The target was a STAS/SEC14 domain-containing protein from Burkholderiales. Its binding site combined loop residues, near the N-terminus and along neighbouring stretches of chain, with parts of two helices.

Target sequence: MRFIPKPHGEFKLRWQGDVFIVEYFDLWNDVTAHQLLEQSLPMWQSHQGKAWGLLSDARAWSGATPEAIEAWWKFFETGVQHGMIAFTGLLPSELHVRLVETLSQRAIQLVPYERSADMDAAFRWLAERGISGDEI

Starting design, an 86-residue minibinder: MDEDEEEELIELLMDFLDYAIFLLEVYIQLIKAAIKILREEAEDEEVSEEEKEIARIIIRFLAEVKRRLERYLKELKEFQEKHFFQ

Modelled complex:
């Protein structure tokens, strides 16, 4: 019998206006990070022609393997290529901030980035950059 | 035990092994991040000497835990590769 790695961790995806919201849950491996890109790409393509912002809600995220962190970078780069112009996120602790420090340093080279204290602050920050979370 | 039941048991064991390896990888990564934070605290001149010494004690403990987990991870990965990996 041949072993095929299973995904660990979960996510939920939604649009709210021009804000693409990703909710992250539990401990992640690279399989789940690859699935995140696979499922996000058609959603971004359906938004084609409008600039958008990424809101990463990682308050329920517990951590990740090094491979998952690197696979997430591919998701981010692809998002920038598909219209992402700003990035903010919620992280559950300073430990988690340090865990993704290299990713944050890379991200700010591509788009404006700021860590937000809560969802309201995240939407305000994105709005200041022209990204509306209002649904009409 | 018929072959369907045996195959289900093997799949369960493979899933358990994969999950154990996954958890070890995550915890090793979290311990590395924690040690980095503590090293910066131990080198920060605005941090009291008492707090620096506590950080150094915790670093030594976490480094030992990390070393033991890394050994277990290596052993589990070798077992997985020998018996189950494509």
């Amino acid at each position: 019998m041949r072993f095929i790695p299973k995904p660990h961790g979960e996510f939920k995806l939604r649009w709210q206006g021009d804000v693409f919201i990703v909710e992250y849950f539990d401990l992640w491996n690279d399989v789940t990070a690859h699935q995140l890109l696979e499922q996000s790409l058609p959603m971004w393509q359906s938004h084609q022609g409008k600039a958008w912002g990424l809101l990463s809600d990682a308050r329920a995220w517990s951590g990740a393997t090094p491979e998952a962190i690197e696979a997430w970078w591919k998701f981010f780069e692809t998002g920038v290529q598909h219209g992402m112009i700003a990035f903010t996120g919620l992280l559950p602790s300073e430990l988690h901030v340090r865990l993704v420090e290299t990713l944050s340093q890379r991200a700010i080279q591509l788009v404006p980035y700021e860590r937000s204290a809560d969802m309201d602050a995240a939407f305000r920050w994105l709005a200041e950059r022209g990204i509306s979370g209002d649904e009409i | 035990m018929d072959e369907d039941e045996e195959e289900e048991l093997i799949e369960l064991l493979m899933d358990f092994l994969d999950y154990a390896i996954f958890l070890l990888e995550v915890y090793i990564q979290l311990i590395k991040a924690a040690i980095k934070i503590l090293r910066e605290e131990a080198e920060d001149e605005e941090v009291s000497e008492e707090e620096k010494e506590i950080a150094r004690i915790i670093i030594r403990f976490l480094a030992e835990v990390k070393r033991r987990l890394e050994r277990y991870l290596k052993e589990l990965k070798e077992f997985q590769e020998k018996h189950f990996f494509q």

The binder's first helix ran from the target's N-terminal segment (M1 to H8), past its loops at L27 to N29 and S62 to T65, to the helix carrying L95, R98 and L99. All structures and effects on binding were computed, not measured, and reflect a prediction model's judgement of the interface. Each round made swaps in the binder and was compared with the current lead, initially the starting design.

With I10V+Q86A introduced in round 1, predicted affinity held steady. The shorter valine still rested against target M1, while the binder's last residue traded a faint touch on target R2 for one on M1. Neither swap was kept.

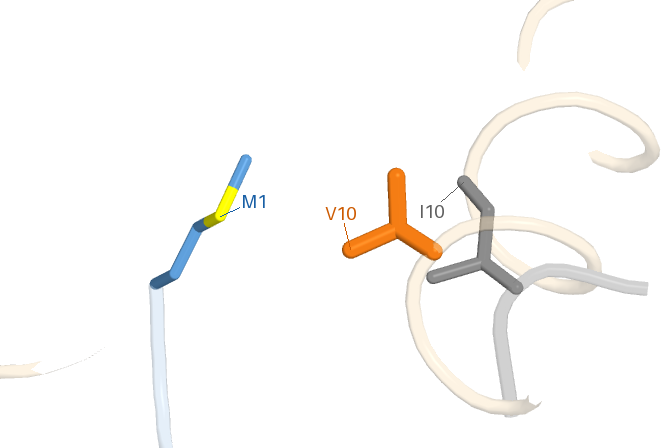
I10V beside target M1, with the old side chain in gray, the new one in orange and the target in blue. Throughout, dashed lines are the polar contacts of just the one model drawn; only those that persist from model to model count as bonds in the text.

Following F22V in round 2, modelled binding was enhanced, and this design became the current lead. The phenylalanine had lain against target H8, L27, W28, N29 and T65, whereas valine met only H8. Since fewer contacts did better, the rigid ring may have been too bulky for the helix to settle against these loops.

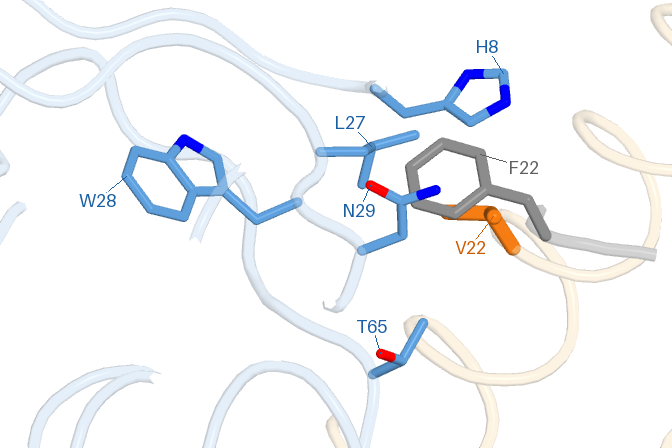
F22V with target H8, L27, W28, N29 and T65.

Given D15F+F85E in round 3, the binder was expected to bind less well, and the pair was dropped. Binder D15 only grazed target K6 in this lead, and its replacement only grazed F3 and K6. In the binder's tail, glutamate gave up most of the contact F85 had made with target F3. Either loss, of a charge near lysine or of an aromatic partner, could have been responsible.

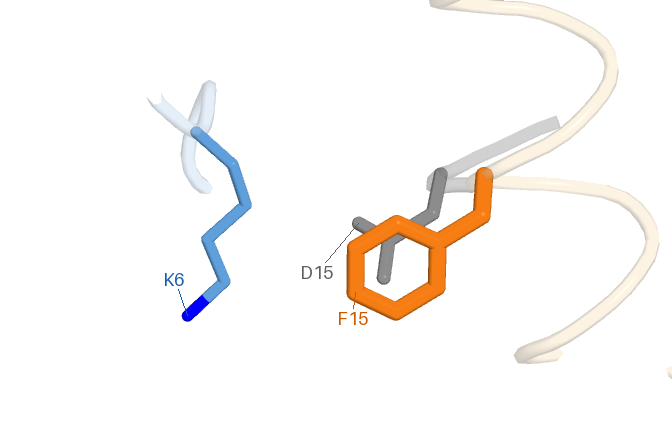
D15F beside target K6.

Predicted affinity after A33Y in round 4 stood far below that of the current lead, which was retained. The alanine, in the first helix, had sat against target R98. With tyrosine, the complex could not be modelled reliably, so there were no new contacts to read; the ring probably had no room between the helices.

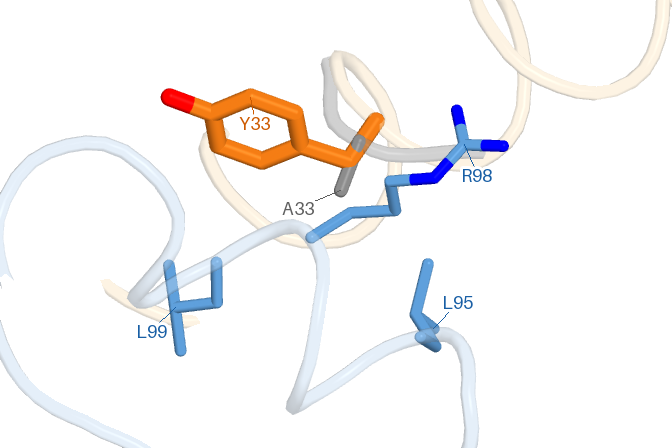
A33Y with target L95, R98 and L99.

In round 5, E25S raised predicted binding and was carried forward. Both side chains touched target T65, but the glutamate had also placed its negative charge near target E67. Neutral serine plausibly relieved that repulsion while preserving the contact. Farther away, binder F84 came to rest on target F3.

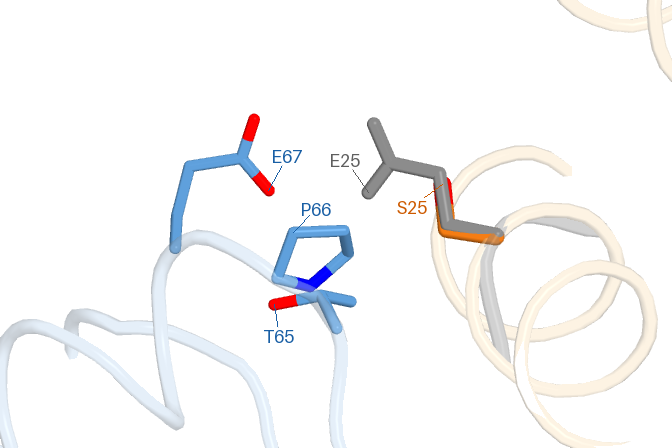
E25S with target T65, P66 and E67.

With D15F introduced alone in round 6, computed affinity fell steeply, and the swap was rejected. In this lead the aspartate formed a salt bridge with target K6; phenylalanine could lean on the lysine but not pair with its charge. Binder M14, D18 and F84 also lost contacts with target M1, H8 and F3, respectively, although A33 gained one with L95. The acid seemed to help hold the target's N-terminal segment, which also fitted round 3.

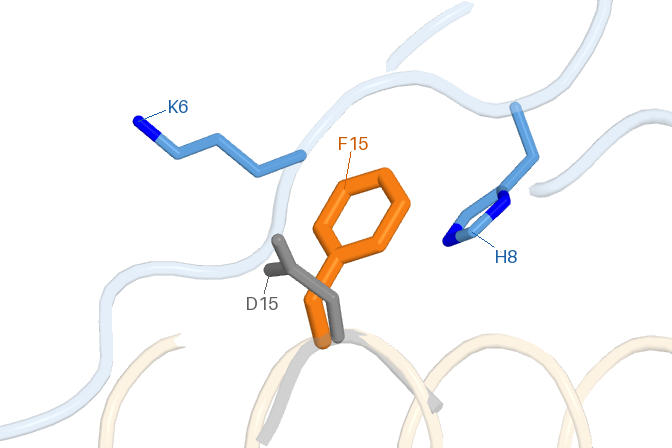
D15F with target K6 and H8.

Following E51R in round 7, predicted binding was essentially unaltered, and the lead stood. Neither residue at this position in the second helix made lasting contact with the target, which probably explained why reversing the charge mattered so little.

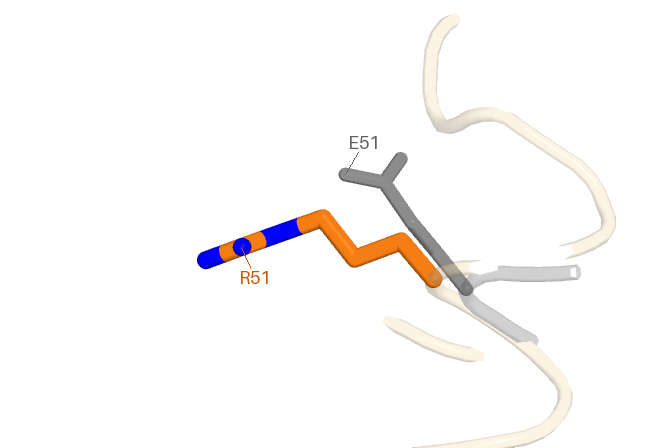
E51R, with no target residue near enough to be shown.

Given E7L+A33Q in round 8, the binder was expected to bind more weakly, and both swaps were discarded. Leucine only brushed target M1, against which E7 had rested. Glutamine met target R98 as alanine had, and binder F84 left target F3. Crowding at position 33 would agree with the tyrosine result, but the two swaps could not be separated.

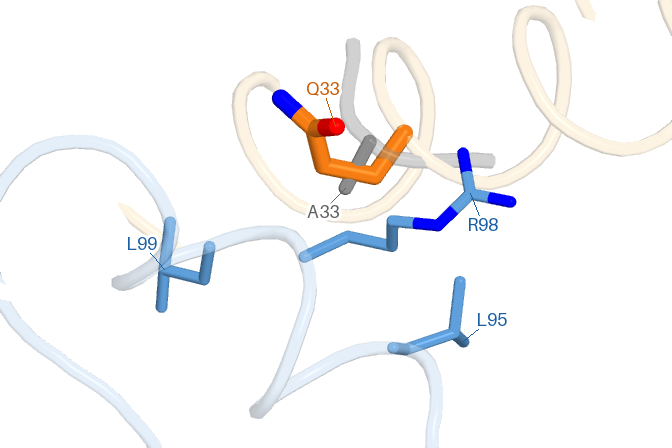
A33Q with target L95, R98 and L99.

Modelled affinity after D18E in round 9 stood below that of the current lead, so aspartate stayed. Glutamate kept the charge and the contacts with target F3 and H8, but lost the hydrogen bond to H8; the F84 contact with F3 also lapsed. One extra methylene apparently put the carboxylate out of position for the histidine.

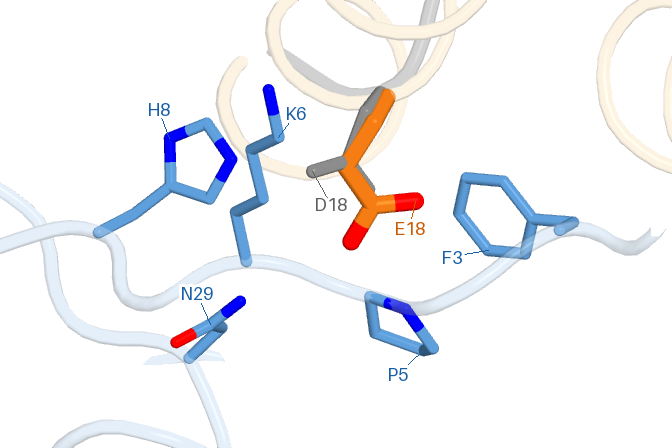
D18E with target F3, P5, K6, H8 and N29.

In round 10, V22L kept predicted binding steady and was not adopted. Leucine reached target L27 as well as H8, while binder F84 slipped off target F3. Position 22 thus appeared to accept either aliphatic side chain, with no benefit from the added reach.

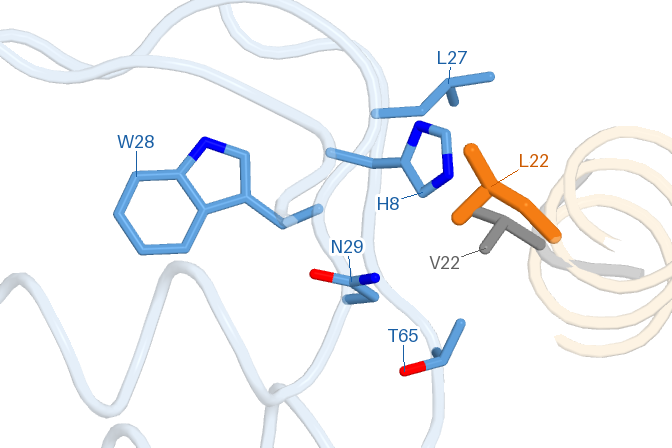
V22L with target H8, L27, W28, N29 and T65.

With K36S+E40D introduced in round 11, predicted affinity rose, and the pair entered the lead. Near the far end of the first helix, K36 had only skimmed target R98 and E101. Serine nestled against R98 and hydrogen-bonded to it through both side chain and backbone, while D40 maintained the salt bridge E40 had made with that arginine. Removing a positive charge and shortening both side chains may have let R98 fit more closely, though neither swap was tested alone. The gain came despite another loss of the F84 contact with target F3.

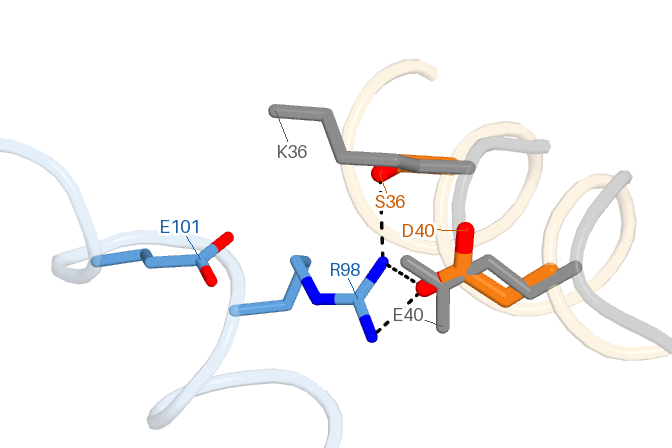
K36S+E40D with target R98 and E101.

Following L17T+V26A in round 12, computed binding was about the same, and the lead was unchanged. Position 17 had no stable target contact before or after. Alanine at 26 kept target L27 and A64 but gave up G63 and T65, and binder D18 and Y19 lost close contact with H8 and L27, respectively. The contacts did not explain why these losses cost so little.

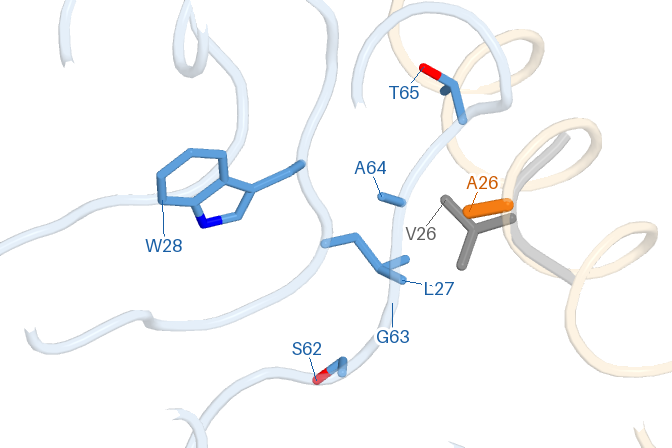
V26A with target L27, W28, S62, G63, A64 and T65.

Given A33T in round 13, the binder was expected to bind worse, so alanine remained. Threonine added target L95 to the alanine's contacts with R98 and L99, but binder S36 no longer lay against R98, nor Y19 against L27. Even a small branched side chain seemed to wedge the surfaces apart, consistent with the larger residues tried here.

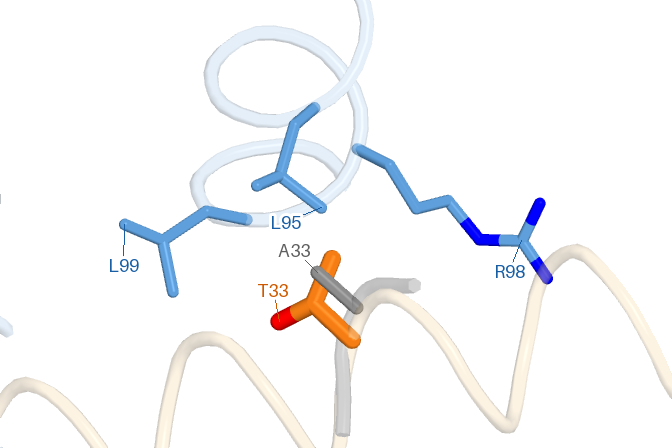
A33T with target L95, R98 and L99.

Predicted affinity after Q29T in round 14 stood level with that of the current lead, and the swap was set aside. Threonine preserved the contact with target P66 and added a hydrogen bond to the backbone of A64, while binder L30 reached target L99. The new bond may merely have replaced one with water.

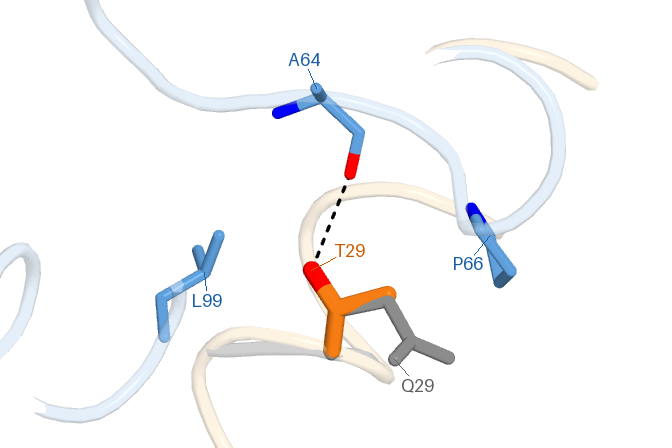
Q29T with target A64, P66 and L99.

In round 15, M14G left modelled binding steady and was not retained. Methionine had covered target M1 and F3, whereas glycine scarcely reached F3. Binder D18 and Q80 lost close contact with H8 and F3, respectively, but binder E11 gained a salt bridge with target K6, which perhaps compensated.

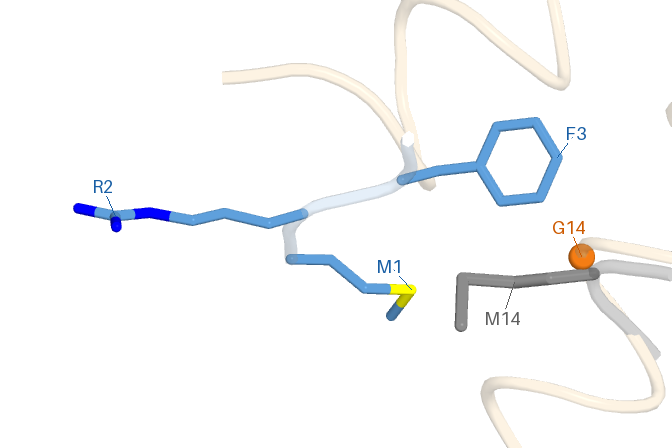
M14G with target M1, R2 and F3.

With L23K introduced in round 16, predicted affinity hardly moved, and the lead stayed. Leucine had been only marginally in touch with target L27, and lysine lay more fully against it. At this apparent edge of the interface, its aliphatic stem could presumably make contact while its charge remained in water.

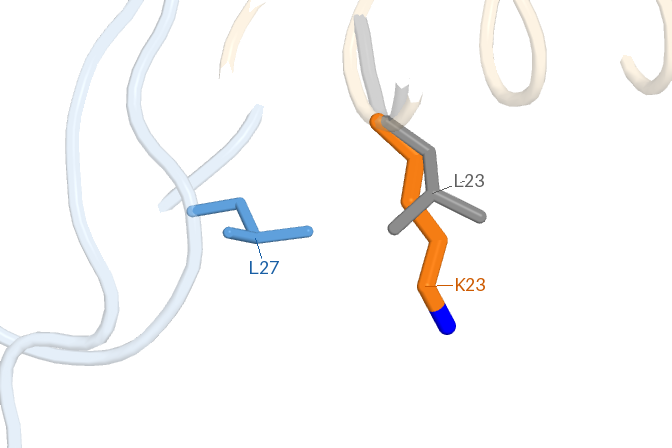
L23K beside target L27.

Following H83N in round 17, predicted binding was much as before, and the swap was not kept. The histidine, late in the second helix, had glanced off target M1, and asparagine made no consistent contact. Binder D18 also loosened against target H8, at no evident cost.

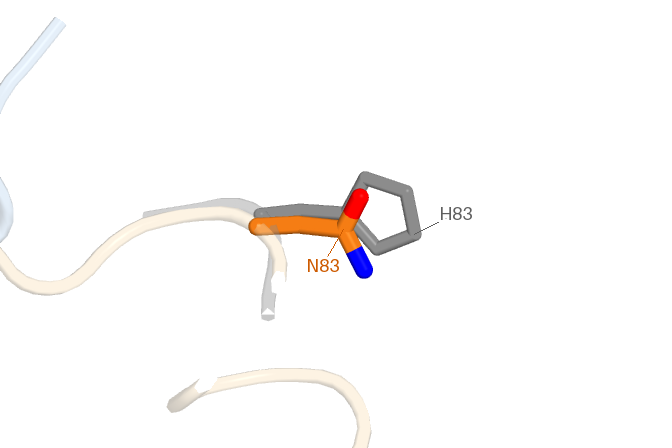
H83N, with no target residue within drawing range.

The best design overall was that of round 11, carrying F22V+E25S+K36S+E40D. Its interface was modelled with confidence, and it was predicted to bind far better than the starting design.

Final design: MDEDEEEELIELLMDFLDYAIVLLSVYIQLIKAAISILRDEAEDEEVSEEEKEIARIIIRFLAEVKRRLERYLKELKEFQEKHFFQ

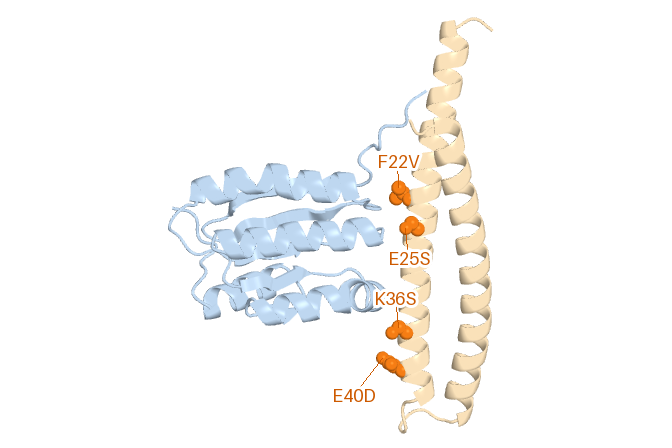
The final complex, with the target in pale blue, the binder in pale orange and the side chains changed from the start as orange spheres.

The predictions favored a first helix with well-placed polar groups at both ends of the site and compact side chains between them. Toward the target's N-terminus, they favored binder D15 opposite K6 and D18 opposite H8, where even glutamate was a poorer substitute. In the middle, they favored valine or leucine at binder position 22, a small neutral residue at 25 near target E67, and alanine at 33 against target R98 and L99. At the far end, binder S36 and D40 together engaged target R98. Binder L30 and I37 against target L95, and the binder's tail against target F3, completed the modelled interface, though their separate contributions were not established.

The choices to avoid were phenylalanine at binder position 15 or 22, a negative charge at 25, and side chains larger than alanine at 33. Positions 10, 14, 17, 23, 26, 29, 51, 83 and 86 tolerated the swaps tried. Across the site, predicted binding appeared to depend more on fit and charge placement than on added contact.